The target is a RelE/ParE family protein from Streptococcus.

Target sequence: MEFESYSVILAPAVEKELADIYAYFSEQFSEEIAKRRIGMIVEALESLQIFPERGFNADNRFGKQIDPPHLTRGYVIGKDYIALYRVVEKEVRVGHLFATKSDYVKLLK

Starting binder: SEFERLAKKLRKQIKKIKKKPHPTLKGLKKALKIMRKLYKVAAALDVDDEKQAIFEELQVTIYRMIKKYKRYKAEQ

Every structure described here, like every gain, loss or unchanged result, is a computational estimate and not a measurement.

## Round 1: Y39I

Binder Y39, in helix 2, lies against target F51, E53 and R54 and hydrogen-bonds to the E53 backbone. Substituting isoleucine gives a predicted gain, and this variant becomes the parent for further substitutions. I39 keeps the contacts with F51 and R54 but loses the hydrogen bond, suggesting that a compact nonpolar fit matters more here.

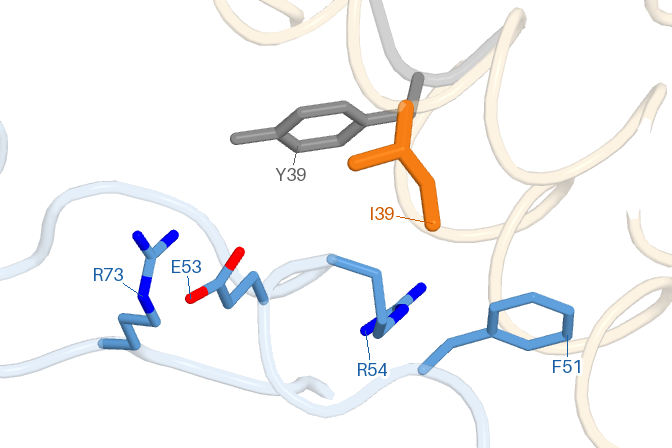
Y39I near target F51, E53, R54 and R73, with the old side chain gray, the new one orange and target residues blue. The close-ups each come from a single predicted structure, whose polar contacts are dashed; some don't hold up in repeat predictions, and the text doesn't count them.

## Round 2: Y63W

In helix 3, binder Y63 touches target E43, E46, S47 and I50 and hydrogen-bonds to E46 and Q49. Tryptophan ranks worse, so the parent stays. W63 covers much the same stretch of target helix but loses the hydrogen bonds and the E43 contact. Its larger ring may fit less well.

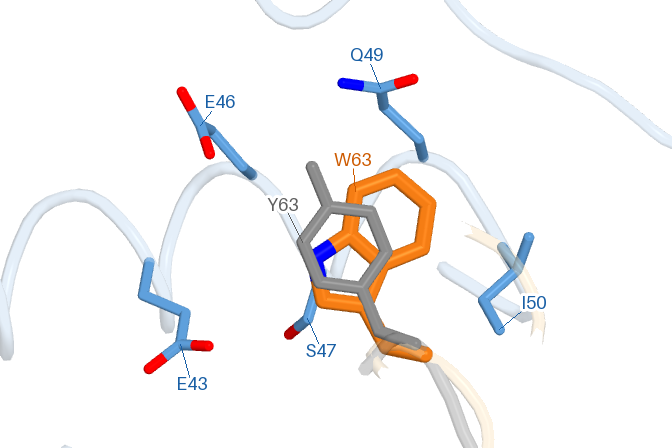
Y63W beside target E43, E46, S47, Q49 and I50.

## Round 3: Q52W and I62Y

Both positions lie in binder helix 3, where the Q52 backbone hydrogen-bonds to target R54 and I62 meets target I50 and F51. The modelled interaction gets weaker, and the pair is dropped. W52 reaches target F56 and V76 without the R54 bond, while Y62 retains only F51. Binder M35 and Q59 lose contact with F51, so the added bulk may disturb neighboring packing.

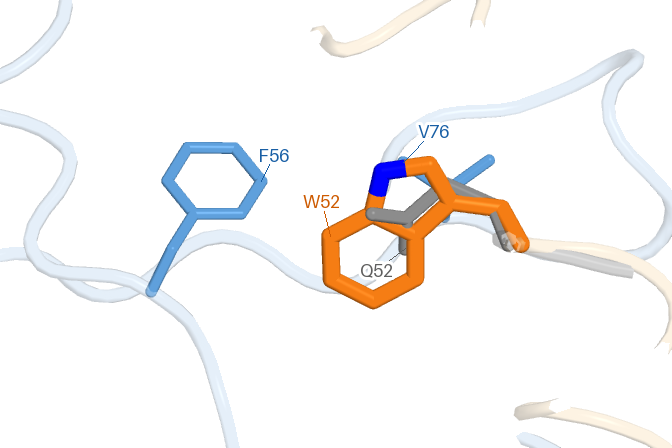
Q52W near target F56 and V76, with the old binder laid onto the new pose.

## Round 4: L32V and Y63Q

Binder L32, in helix 2, rests against target F3 and F51, while Y63 lies along the target helix from E43 to I50. Together the substitutions rank better, and both are carried forward. V32 still touches both rings, and Q63 contacts target E43 and S47, hydrogen-bonding to the E43 backbone. Binder K29 and R36 gain contacts too. A shorter side chain may let helix 2 settle closer, although neither substitution can be credited alone.

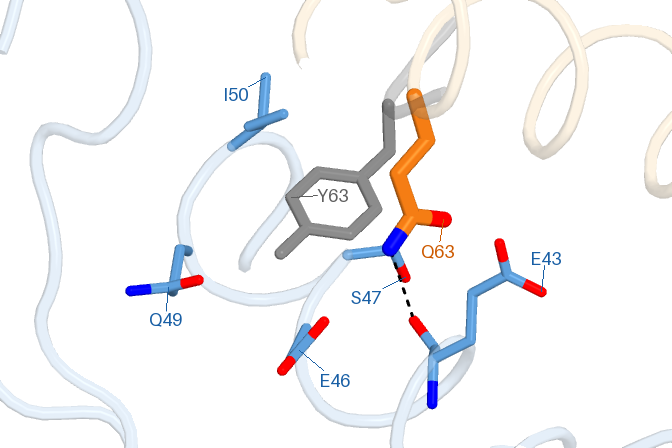
Y63Q beside target E43, E46, S47, Q49 and I50.

## Round 5: Q63R and R64K

Binder Q63 hydrogen-bonds to the backbone of target E43, and its neighbor R64 forms a salt bridge with that glutamate. The result is a predicted loss, leaving the parent in place. R63 keeps the backbone bond and takes over the bridge, while K64 has no lasting contact. Hydrogen bonds from binder E56 and Q59 to target G78 and S47 disappear, which may contribute to the cost.

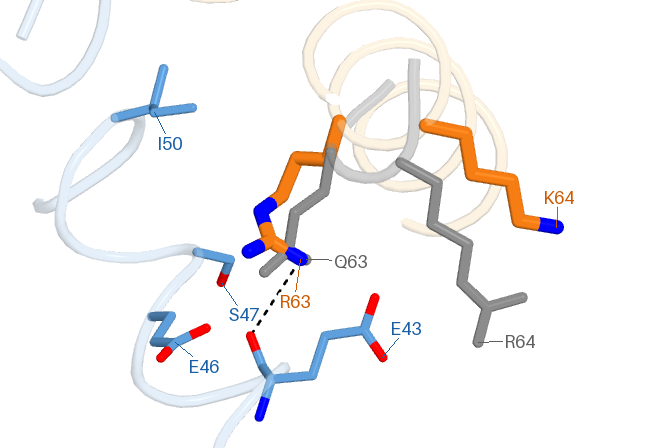
Q63R and R64K with target E43, E46, S47 and I50.

## Round 6: E56T

Binder E56, in helix 3, hydrogen-bonds to the backbone of target G78. The threonine variant is expected to be a stronger binder and becomes the parent. T56 hydrogen-bonds to target R54 and the V76 backbone while leaning against Y75. Its hydroxyl and methyl groups seem suited to this mixed polar and aromatic site. Nearby, binder D49 gains a salt bridge with target R61.

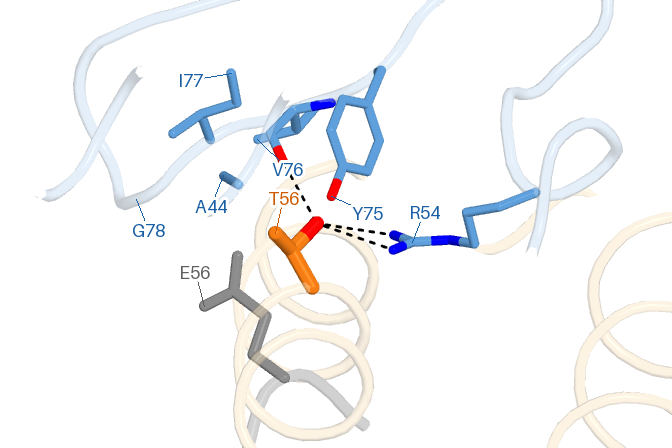
E56T among target A44, R54, Y75, V76, I77 and G78.

## Round 7: R64G and K70L

Binder R64 and K70, both in helix 3, form salt bridges with target E43 and E4, respectively. The variant ranks worse and is set aside. Neither new residue keeps a consistent contact with the target. Lost charge pairing could be responsible, as could the tendency of glycine to destabilize a helix.

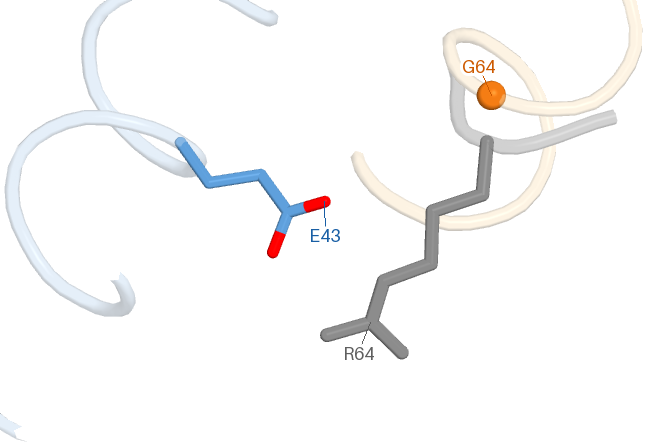
R64G opposite target E43.

## Round 8: M35S and T56V

Binder M35, in helix 2, touches target F51, while T56 engages target R54, Y75 and V76. A large predicted loss follows, and the parent is retained. V56 touches R54 and Y75 but lacks a hydroxyl for hydrogen bonding, and binder Q52 also loses its bonds to R54. S35 still meets F51, though serine offers little nonpolar surface. Either change could account for the loss.

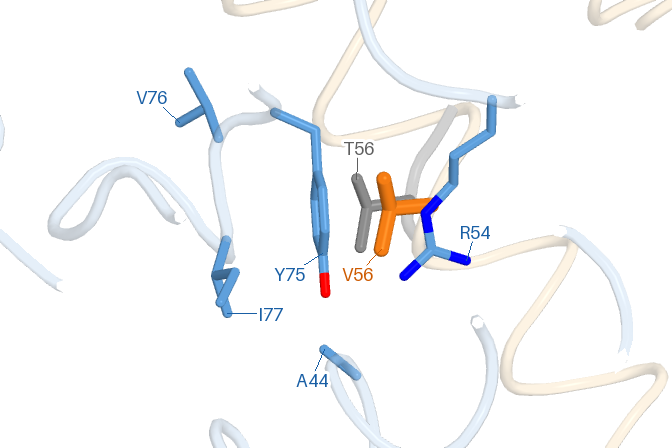
T56V among target A44, R54, Y75, V76 and I77.

## Round 9: Q52N and R64K

Binder Q52 now hydrogen-bonds to target R54 through both backbone and side chain and touches V76, while R64 pairs with target E43. With the shorter residues the modelled interaction weakens, so neither is kept. K64 preserves the salt bridge. N52 bonds to R54 and the V76 backbone, but binder T56 loses its own V76 bond and its contact with target Y75. Asparagine may disrupt the arrangement around T56, though its effect is not isolated.

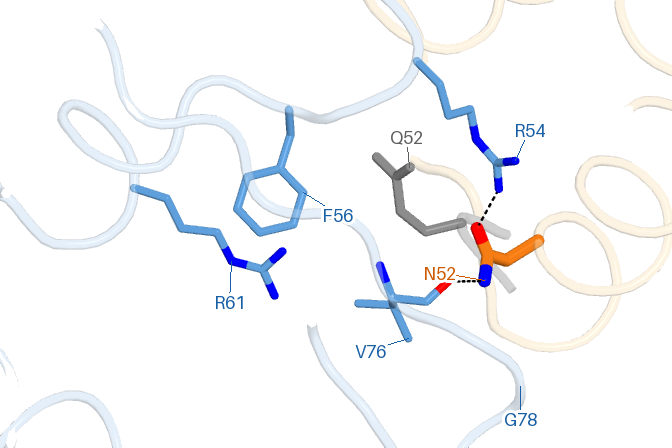
Q52N near target R54, F56, R61, V76 and G78.

## Round 10: F55D and R64M

Binder F55, in helix 3, lies against target R54, and R64 bridges to target E43. This pair ranks far worse and is discarded. The prediction yields no reliable placement of the binder, so there are no new contacts to explain the result.

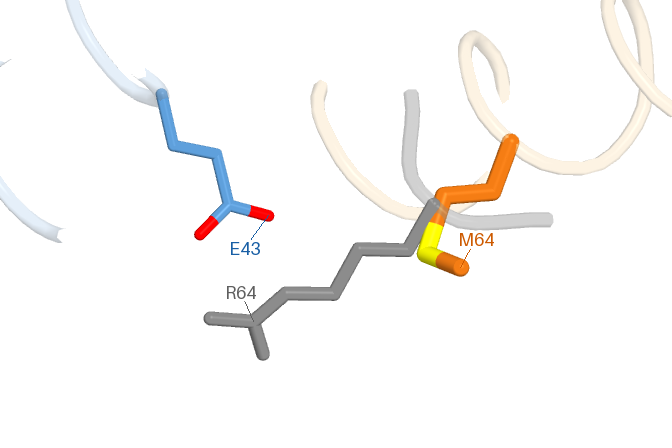
R64M with target E43.

## Round 11: D49W

Early in helix 3, binder D49 forms a salt bridge with target R61 and touches V76. Tryptophan leaves the ranking about the same, and the parent keeps aspartate. W49 lies against target V76 and I82, so added nonpolar contact may offset the lost charge pair.

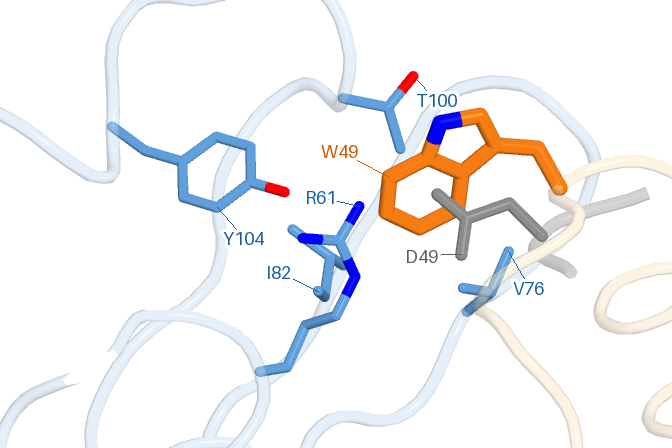
D49W near target R61, V76, I82, T100 and Y104.

## Round 12: Q52F and A53L

Binder Q52 hydrogen-bonds to target R54 and touches V76, and the adjacent A53 sits against target G78. The variant is expected to be a much weaker binder and goes no further. F52 contacts target R54, F56 and V76 without hydrogen bonds, L53 meets target K79, and binder D49 loses its salt bridge. As in round 3, an aromatic ring seems a poor replacement for glutamine here, although the larger residue at 53 may share the blame.

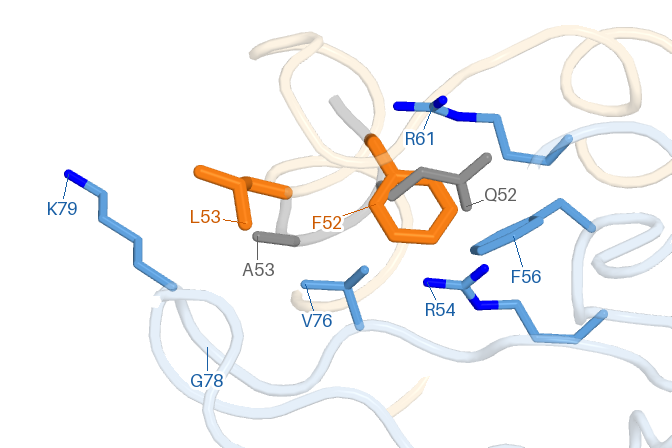
Q52F and A53L near target R54, F56, R61, V76, G78 and K79.

## Round 13: F55A and Q63Y

Binder F55 rests on target R54. Q63 hydrogen-bonds to the target backbone at E43 and S47 and touches E46 and I50. The modelled interaction gets stronger, making this the new parent. A55 forms a backbone hydrogen bond to R54, perhaps because removing the ring makes room. The restored Y63 spans target E43, E46, S47 and I50 and hydrogen-bonds to Q49. Swaps between tyrosine and glutamine have now accompanied gains in both directions, each with a second substitution, so the preference at 63 remains unresolved.

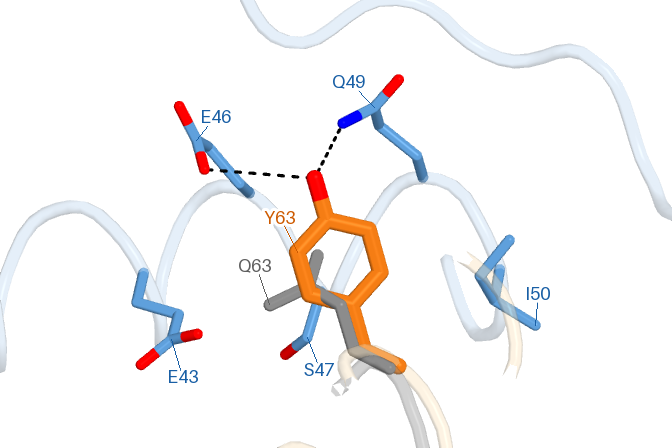
Q63Y beside target E43, E46, S47, Q49 and I50.

## Round 14: Y63F and R64K

Binder Y63 lies along the target helix and bonds to its Q49, while R64 pairs with target E43. Predicted binding is essentially unchanged, and the parent stays. F63 covers the same surface without the hydrogen bond, and K64 touches E43 without a salt bridge. Both polar interactions appear dispensable in this parent, unless the two effects cancel.

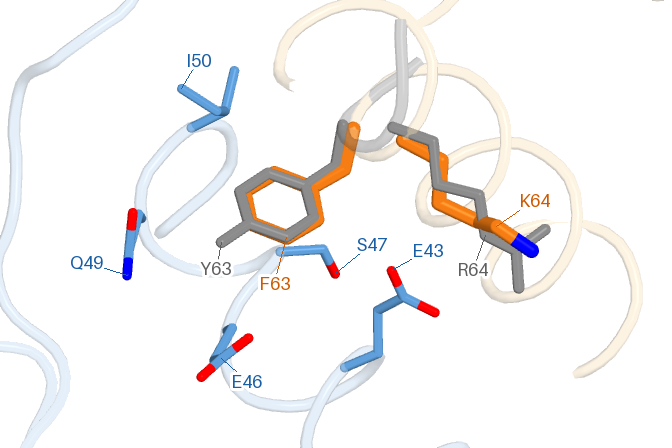
Y63F and R64K with target E43, E46, S47, Q49 and I50.

## Round 15: R36L and Y69K

In helix 2, binder R36 touches target F51 and forms a salt bridge with E53. In helix 3, Y69 contacts target F3. The predicted loss is large, and both substitutions are rejected. L36 retains F51 but cannot pair with E53, and K69 makes no persistent contact. The missing bridge, the missing aromatic contact or both are plausible causes.

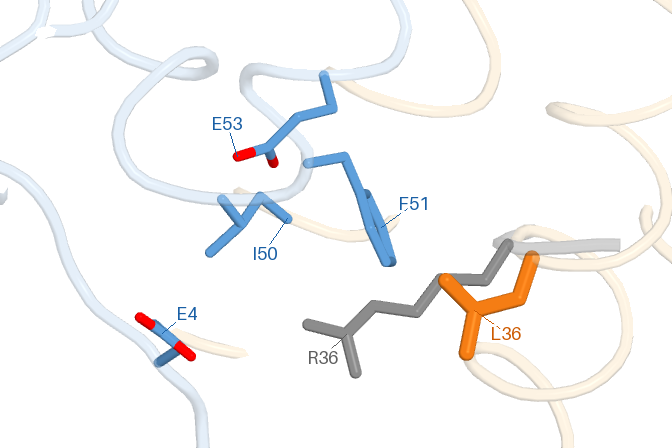
R36L near target E4, I50, F51 and E53.

## Round 16: R64H

Binder R64 lies against target E43 and forms a salt bridge with it. Histidine ranks about level with the parent and is not adopted. H64 still touches E43 and hydrogen-bonds to it, which may be enough to replace the bridge.

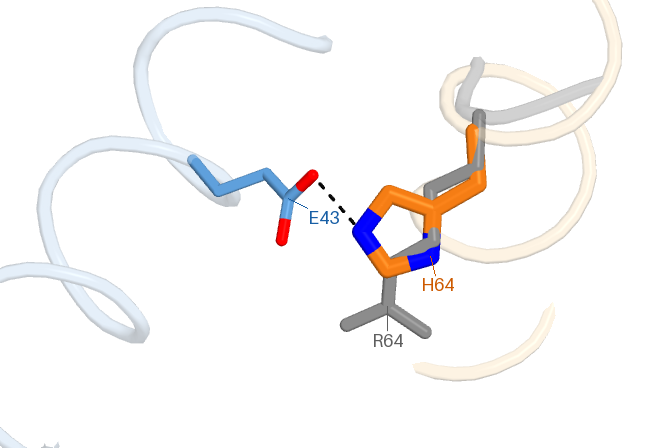
R64H opposite target E43.

## What the predictions favor

The best design overall comes from round 13 and ranks far better than the start. It carries L32V, Y39I, F55A and E56T, with position 63 back at tyrosine.

Final binder: SEFERLAKKLRKQIKKIKKKPHPTLKGLKKAVKIMRKLIKVAAALDVDDEKQAIATELQVTIYRMIKKYKRYKAEQ

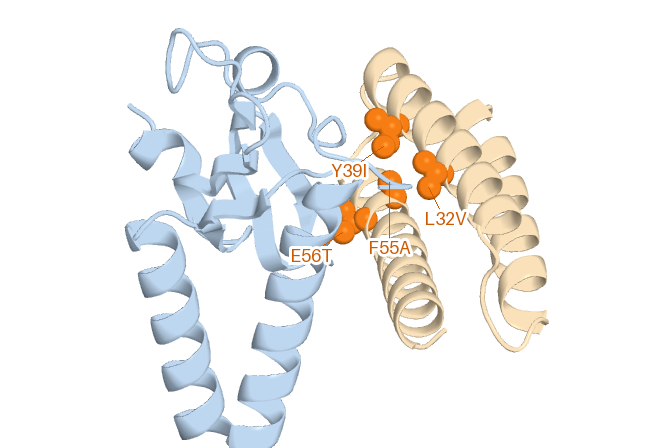
The final complex, with the target pale blue, the binder pale orange and side chains that differ from the start shown as orange spheres.

The predictions favor nonpolar cover for target F3 and F51, supplied by binder L25, L28, V32, M35, I39, I62, I66 and Y69, with R36 alongside to pair with target E53. Around target R54, Y75 and V76, they favor hydrogen bonding and modest size: glutamine at binder position 52, threonine at 56 and, less certainly, alanines at 53 and 55. I39 and T56 have the clearest support, since each gives a predicted gain on its own.

Along the target helix from E43 to I50, binder position 63 accommodates tyrosine, phenylalanine or glutamine, whereas tryptophan ranks worse. Position 64 tolerates arginine or histidine facing E43, and lysine in at least one combination. Position 49 accepts aspartate or tryptophan.

The remaining cautions rest on paired substitutions. The predictions disfavor aromatic bulk at binder positions 52 and 62, asparagine at 52, loss of the hydroxyl at 56, aspartate at 55, arginine at 63, glycine or methionine at 64, and giving up the contacts made by M35, R36 and Y69.